# Nanobody substitutions against an RsaL-like protein

The target is an RsaL-like HTH domain-containing protein from Betaproteobacteria.

Target sequence: MKAPNYTGEEVLAIRKKLRMNQMEFWWPLGITQSGGSRYESGRNIPKTVQKLLAIAYGTEKQSAAVVEALRKRDA

Starting nanobody, numbered sequentially along the chain: QVQLQESGGGLVQPGGSLRLSCAASGFTIIYGIMSWVRQAPGEGREWVSSILIILGIIYYADSVKGRFTIARDNVKNTLYLLMDSLKSDDTAVYYCARISTSVPTGPELYWGQGTQVTVSS

The two are predicted to dock like this:
Amino acid sequence: MKAPNYTGEEVLAIRKKLRMNQMEFWWPLGITQSGGSRYESGRNIPKTVQKLLAIAYGTEKQSAAVVEALRKRDA
Amino acid sequence: QVQLQESGGGLVQPGGSLRLSCAASGFTIIYGIMSWVRQAPGEGREWVSSILIILGIIYYADSVKGRFTIARDNVKNTLYLLMDSLKSDDTAVYYCARISTSVPTGPELYWGQGTQVTVSS
Repeated sequence: MKAPNYTGEEVLAIRKKLRMNQMEFWWPLGITQSGGSRYESGRNIPKTVQKLLAIAYGTEKQSAAVVEALRKRDA
Repeated sequence: QVQLQESGGGLVQPGGSLRLSCAASGFTIIYGIMSWVRQAPGEGREWVSSILIILGIIYYADSVKGRFTIARDNVKNTLYLLMDSLKSDDTAVYYCARISTSVPTGPELYWGQGTQVTVSS
């Protein structure tokens, strides 16, 4: 399994491709508009936010791998 | 093959209620975001509500917060939008949309055909 590693530039590009504003894009991840704006501007994206991005916007394979890893840590 | 089919629209008086349905077929929704998006004549699209399916994290636009509720029925593979306290400003075609990827080329949008909601006095 490869850990997600989105950059602010990549996330901004995804959002613009989808024609979403920052609230529409970030709030389903539990992230404020201002927090999202800082990530898009190059602020370090924490590992937990990286996982949310993969689950929401990543490939189905990448999303499934992240969710599976999270569920298995409860063993 | 992803297919999304909206239903439940109609003509309603101000203050009324409607429940929109989006029946999904061709996939089982587990990952990604599903959304309700509306478009009034001569206006841009407005993202009304979204849910990150597996985690249940929900967004509502300020214009509908407290009046609209997004919900999902896993058995029927159906997304709902429960609309209360409807206003004339809510008149639009409502689309169900899915944001997901099938390959590592980036996220893609899939749209239904829309259902008309008309709120008139």

All structures and substitution effects here are inferred from computational predictions, not measured.

## Trial 1: G32W, L52Y, P107M

Do these substitutions hurt binding?

Prediction: Yes, severely, so the starting sequence remains the working design. There, binder G32 hydrogen-bonds backbone to backbone with target I55, binder L52 rests against target I55 and A56, and binder P107 meets target I14, K17 and L18. Larger side chains may crowd these sites, but the variant cannot be placed reliably.

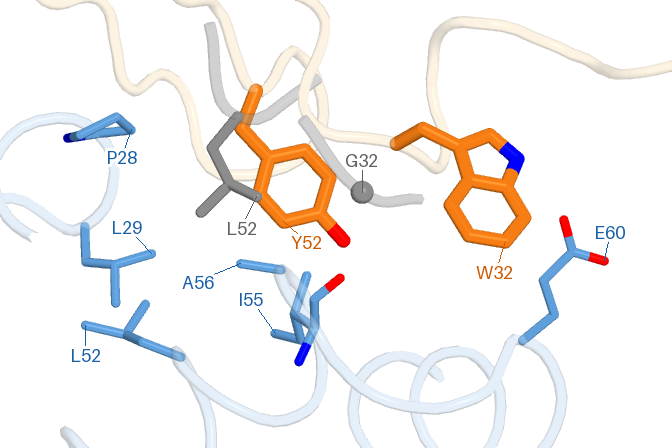
L52Y and G32W overlaid on the earlier pose, with old side chains gray, new ones orange and target residues, including I55 and A56, blue. Dashes in these pictures mark polar contacts in a single prediction; a bond that most other predictions lack is treated as absent in the text.

## Trial 2: G32W, Y59W, V103H

Does this variant retain less affinity than the working design?

Prediction: Yes, it retains less and is dropped. Binder Y59 in CDR2 lies across target M23, E24, W27 and P28, while binder V103 only grazes target T59. Either tryptophan could be too bulky, though the new binding geometry is uncertain.

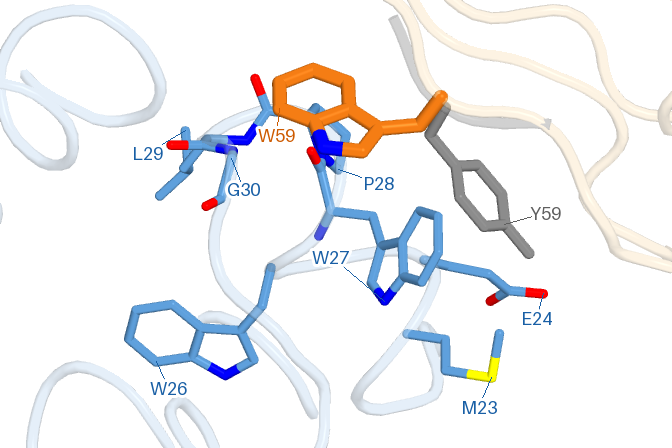
Y59W overlaid on the earlier pose near target M23, E24 and W27.

## Trial 3: Y31L, L52H

Does this variant lose affinity?

Prediction: Yes, affinity is lost, and the working design stands. The binder gives up a CDR1 ring covering target S63, A64 and V67, and a leucine against target I55 and A56. Without a dependable pose, the cause stays open.

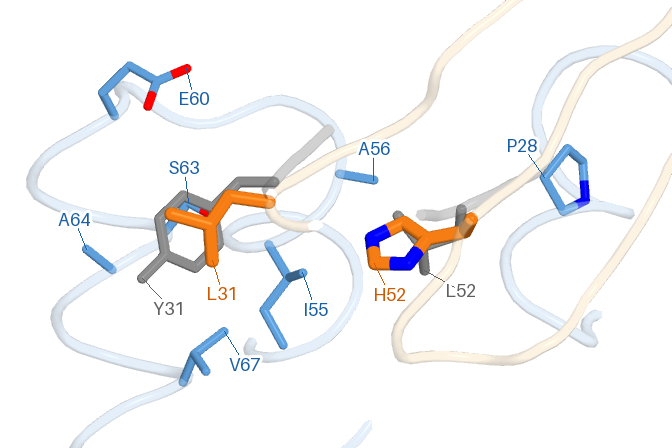
Y31L and L52H with target I55, A56, S63 and V67.

## Trial 4: Y31G, L52N, S100E

What happens to target engagement?

Prediction: It probably strengthens, and this becomes the working design. Binder N52 trades leucine's contacts for packing against target P28 and a hydrogen bond to its backbone, which suits a small amide. Binder E100 leans on target T59, whereas serine only brushed target E60. Binder G31 keeps just a light touch on target S63.

Elsewhere, binder I33 gains a backbone hydrogen bond with target A56, and binder I54 and I57 reach target I55 and W27, respectively. The loops appear to resettle, but no single substitution can be credited.

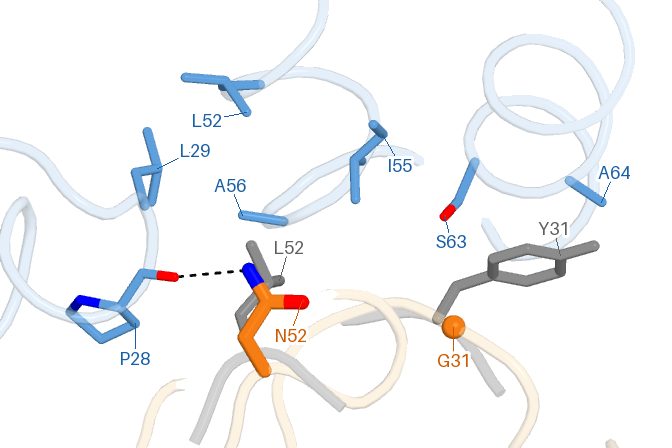
L52N and Y31G with target P28, I55 and S63.

## Trial 5: L55V, I99L, T101A

Do these substitutions strengthen or weaken the complex?

Prediction: They weaken it greatly and are discarded. In CDR3, binder I99 nestles against target L18, M20 and Y57, while binder T101 touches target Y6 and pairs backbones with target Y57. Binder L55 makes only marginal contact. No credible pose emerges despite modest chemical changes, suggesting that side-chain shape matters.

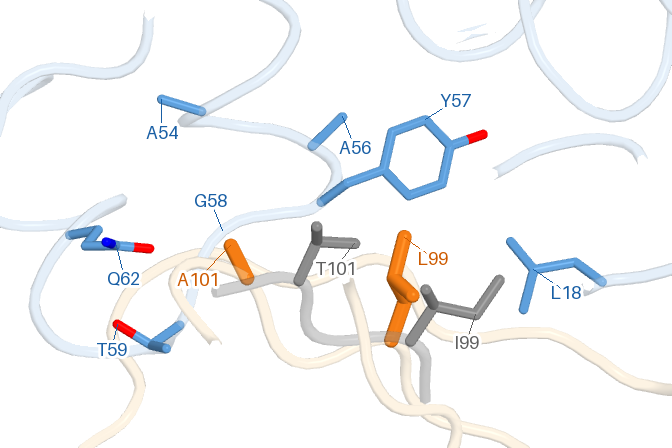
T101A and I99L overlaid on the earlier pose near target L18 and Y57.

## Trial 6: I30Y, T101I

Does this pair hurt binding?

Prediction: Yes, badly, and neither is kept. Binder I30 only skims target E60. At binder 101, isoleucine preserves threonine's branching but replaces its hydroxyl with hydrocarbon, which may fit poorly beside target Y57. The pose is unresolved, and the added tyrosine could also be responsible.

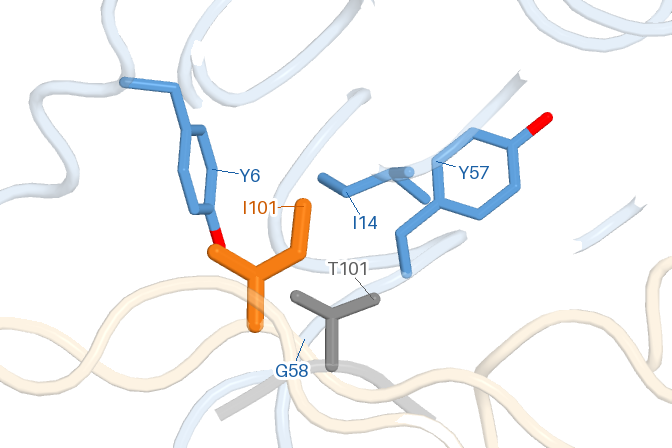
T101I with target Y6, I14 and Y57.

## Trial 7: I57L, T101E

Does this variant hold less affinity than the working design?

Prediction: Yes, far less, so it is set aside. Binder I57 sits against target W27 and P28, and leucine alters its branching. Glutamate at binder 101 brings charge near the backbone pairing with target Y57. Either might disturb the fit, but the new contacts are unknown.

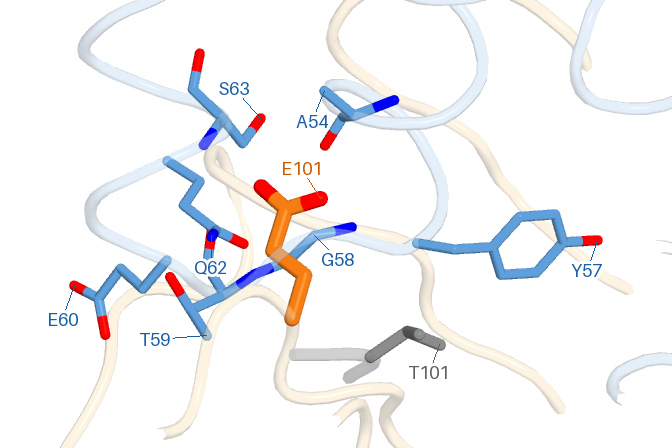
T101E overlaid on the earlier pose near target Y57 and E60.

## Trial 8: I33V, I57Y, T101F

Is affinity lost with these substitutions?

Prediction: Yes, much is lost, and the working design stays. Valine shortens binder I33, which contacts target P28, A56 and Y57, while rings enlarge binder positions 57 and 101. Lost packing and crowding are both plausible, with no trustworthy pose to distinguish them.

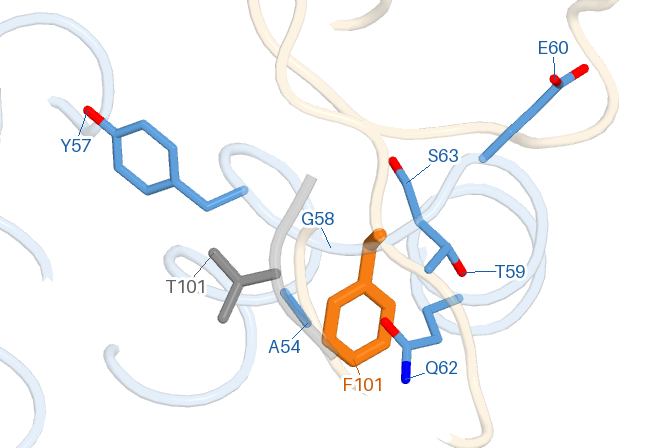
T101F overlaid on the earlier pose near target Y57 and T59.

## Trial 9: G32H, I57L, T101R

How does target engagement respond?

Prediction: It is probably much weaker, and the variant is dropped. Binder G32 and T101 hydrogen-bond to the backbones of target I55 and Y57, respectively. Large side chains may obstruct such close approaches, although the variant's placement is uncertain.

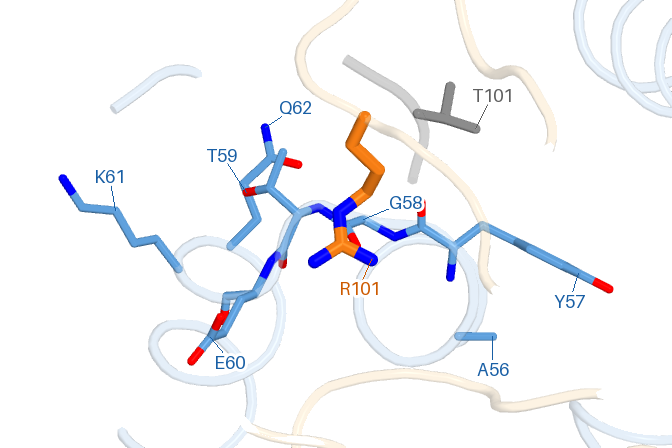
T101R overlaid on the earlier pose near target Y57 and E60.

## Trial 10: G32A, N52Y

Does this pair strengthen or weaken the complex?

Prediction: It weakens it sharply, leaves no reliable pose and is rejected. The binder loses the amide bonded to target P28 and adds a methyl group near target I55. Every variant with a ring at binder 52 or a side chain at binder 32 fares worse, consistent with limited room.

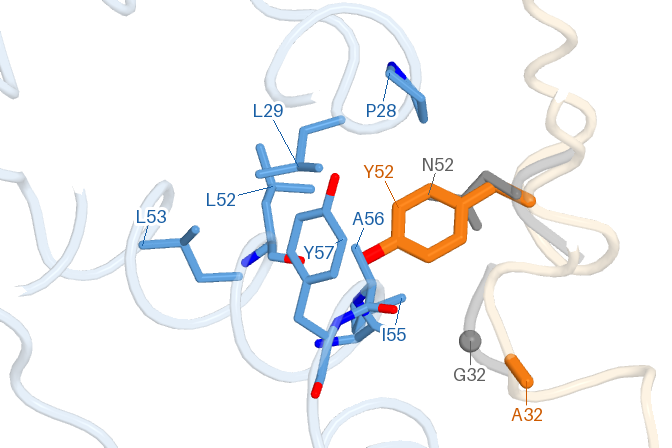
N52Y and G32A overlaid on the earlier pose near target P28 and I55.

## Trial 11: I33T, I57Y, E100S

Does binding suffer from these substitutions?

Prediction: Yes, heavily, so none carries forward. Binder T33 keeps the backbone bond to target A56 and adds another hydrogen bond there, but loses isoleucine's packing. The binder's new Y57 contacts target P28, L29 and G30, leaving W27, and binder S100 scarcely reaches target T59. The extra bond apparently cannot repay the lost packing.

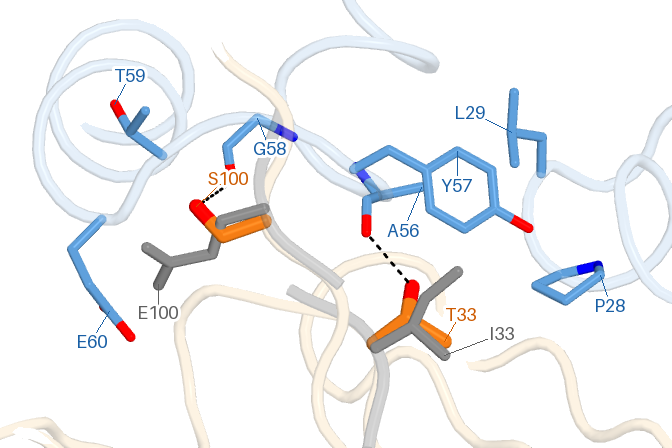
I33T and E100S with target P28, A56 and T59.

## Trial 12: G31Y, I33L

Does this variant retain less affinity than the working design?

Prediction: No, it holds more and becomes the working design. Restored binder Y31 covers target E60, S63, A64 and V67, a surface glycine hardly reaches. Binder L33 no longer packs against target A56 but keeps that backbone bond and its contacts with target P28 and Y57.

Binder L55 now presses against target L52, and binder E100 hydrogen-bonds to the backbone of target E60, although binder N52 loses its packing. The ring's broad coverage may explain the gain, but the two substitutions are not tested separately.

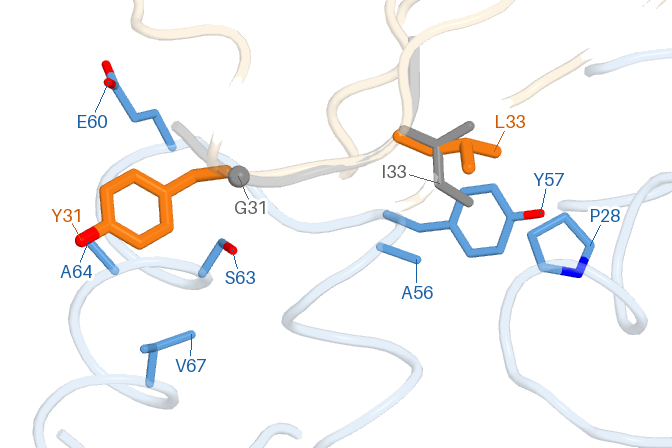
I33L and G31Y with target P28, Y57, S63 and V67.

## Trial 13: Y31W, I57K, I99L

Does this variant lose affinity?

Prediction: Yes, a great deal, and it is discarded. It enlarges the binder's ring at 31, puts charge where binder I57 meets target W27, P28 and L29, and reshapes binder I99. Lysine seems ill suited to that nonpolar patch, but no clear pose supports blaming it alone.

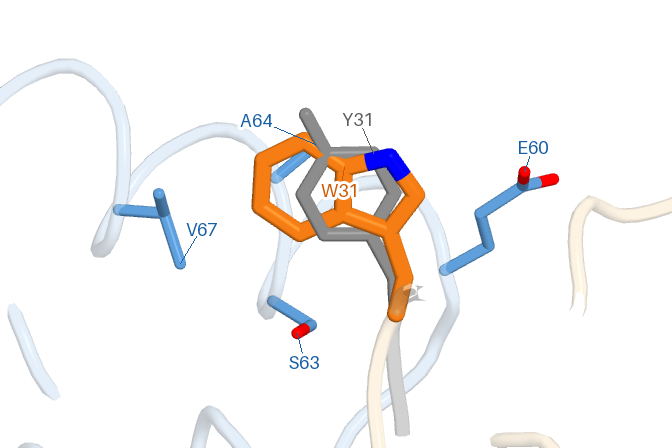
Y31W overlaid on the earlier pose near target E60, S63, A64 and V67.

## Trial 14: F27E, Y31K

What follows for target engagement?

Prediction: It probably falls steeply, so the working design stands. Binder F27 only brushes target E60, but glutamate places a like charge beside it. Binder K31 touches target E60 and hydrogen-bonds to the backbone of target G58, abandoning tyrosine's helix contacts. Binder T28 and L33 also lose backbone hydrogen bonds. Repulsion and reduced packing may both contribute.

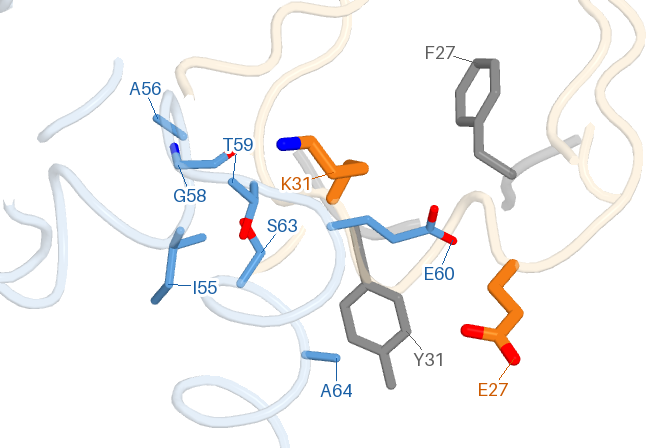
Y31K and F27E with target G58, E60 and S63.

## Trial 15: Y59H, I99Y

Is the complex stronger or weaker with this pair?

Prediction: Far weaker, and neither is kept. Histidine at binder 59 offers a smaller ring to target M23, E24 and W27, while tyrosine at binder 99 may overfill the site at target L18, M20 and Y57. The variant's own contacts cannot be assigned.

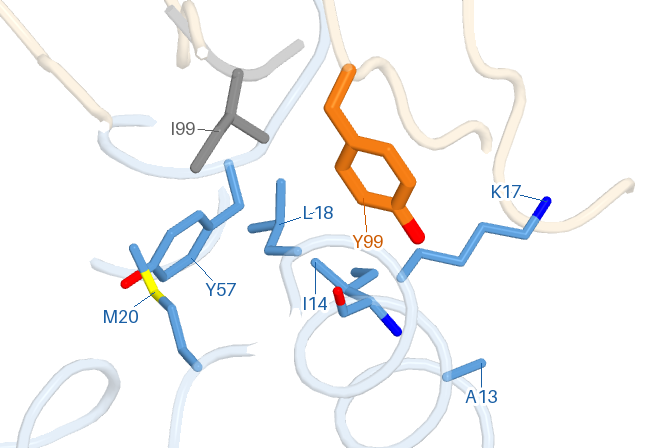
I99Y with target L18, M20 and Y57.

## Trial 16: F27M, L55V, Y59G

Do these substitutions hurt binding?

Prediction: Yes, greatly, and they are dropped. Binder F27 is peripheral, but valine shortens the binder's reach toward target L52, and glycine removes the ring facing target M23, E24 and W27. Lost packing is a reasonable inference, though no convincing pose emerges.

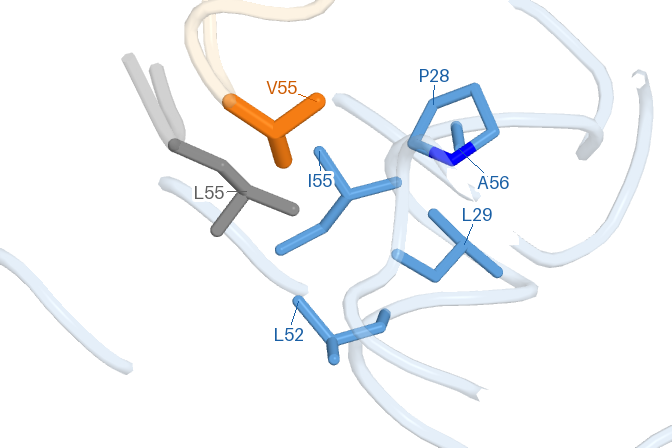
L55V with target P28, L29 and L52.

## The resulting design and the target's preferences

The trial 12 variant is the best overall. It carries I33L, L52N and S100E and is predicted to bind far better than the start, with moderate confidence in its interface.

Final sequence: QVQLQESGGGLVQPGGSLRLSCAASGFTIIYGLMSWVRQAPGEGREWVSSINIILGIIYYADSVKGRFTIARDNVKNTLYLLMDSLKSDDTAVYYCARIETSVPTGPELYWGQGTQVTVSS

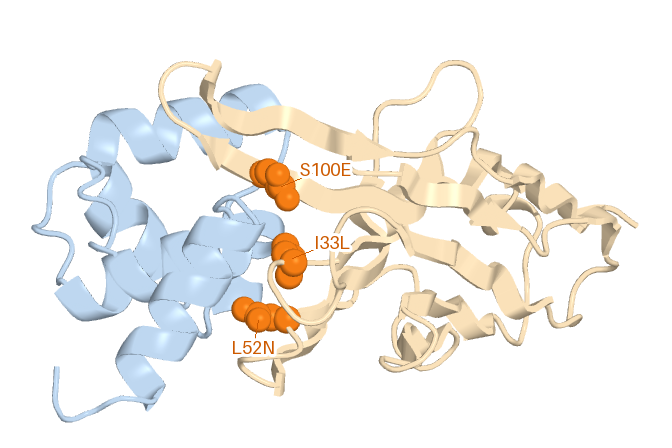
The final complex, with the target pale blue, the binder pale orange and side chains that differ from the start as orange spheres.

The predictions favor close backbone pairing of binder G32, L33 and T101 with target I55, A56 and Y57. Nonpolar side chains surround it: binder L33 and I57 around target P28, and binder I99 and P107 around target L18. Binder tyrosines 31 and 59 cover two target helices. The favored polar substitutions, binder N52 and E100, both hydrogen-bond to the target backbone.

The predictions disfavor variants that enlarge binder G32, put rings at 52, shrink 33 or 55, replace I57, Y59, I99 or T101, or add an acid at 27 beside target E60. Because every trial combines substitutions, these preferences describe patterns across variants, and no single position's effect is isolated.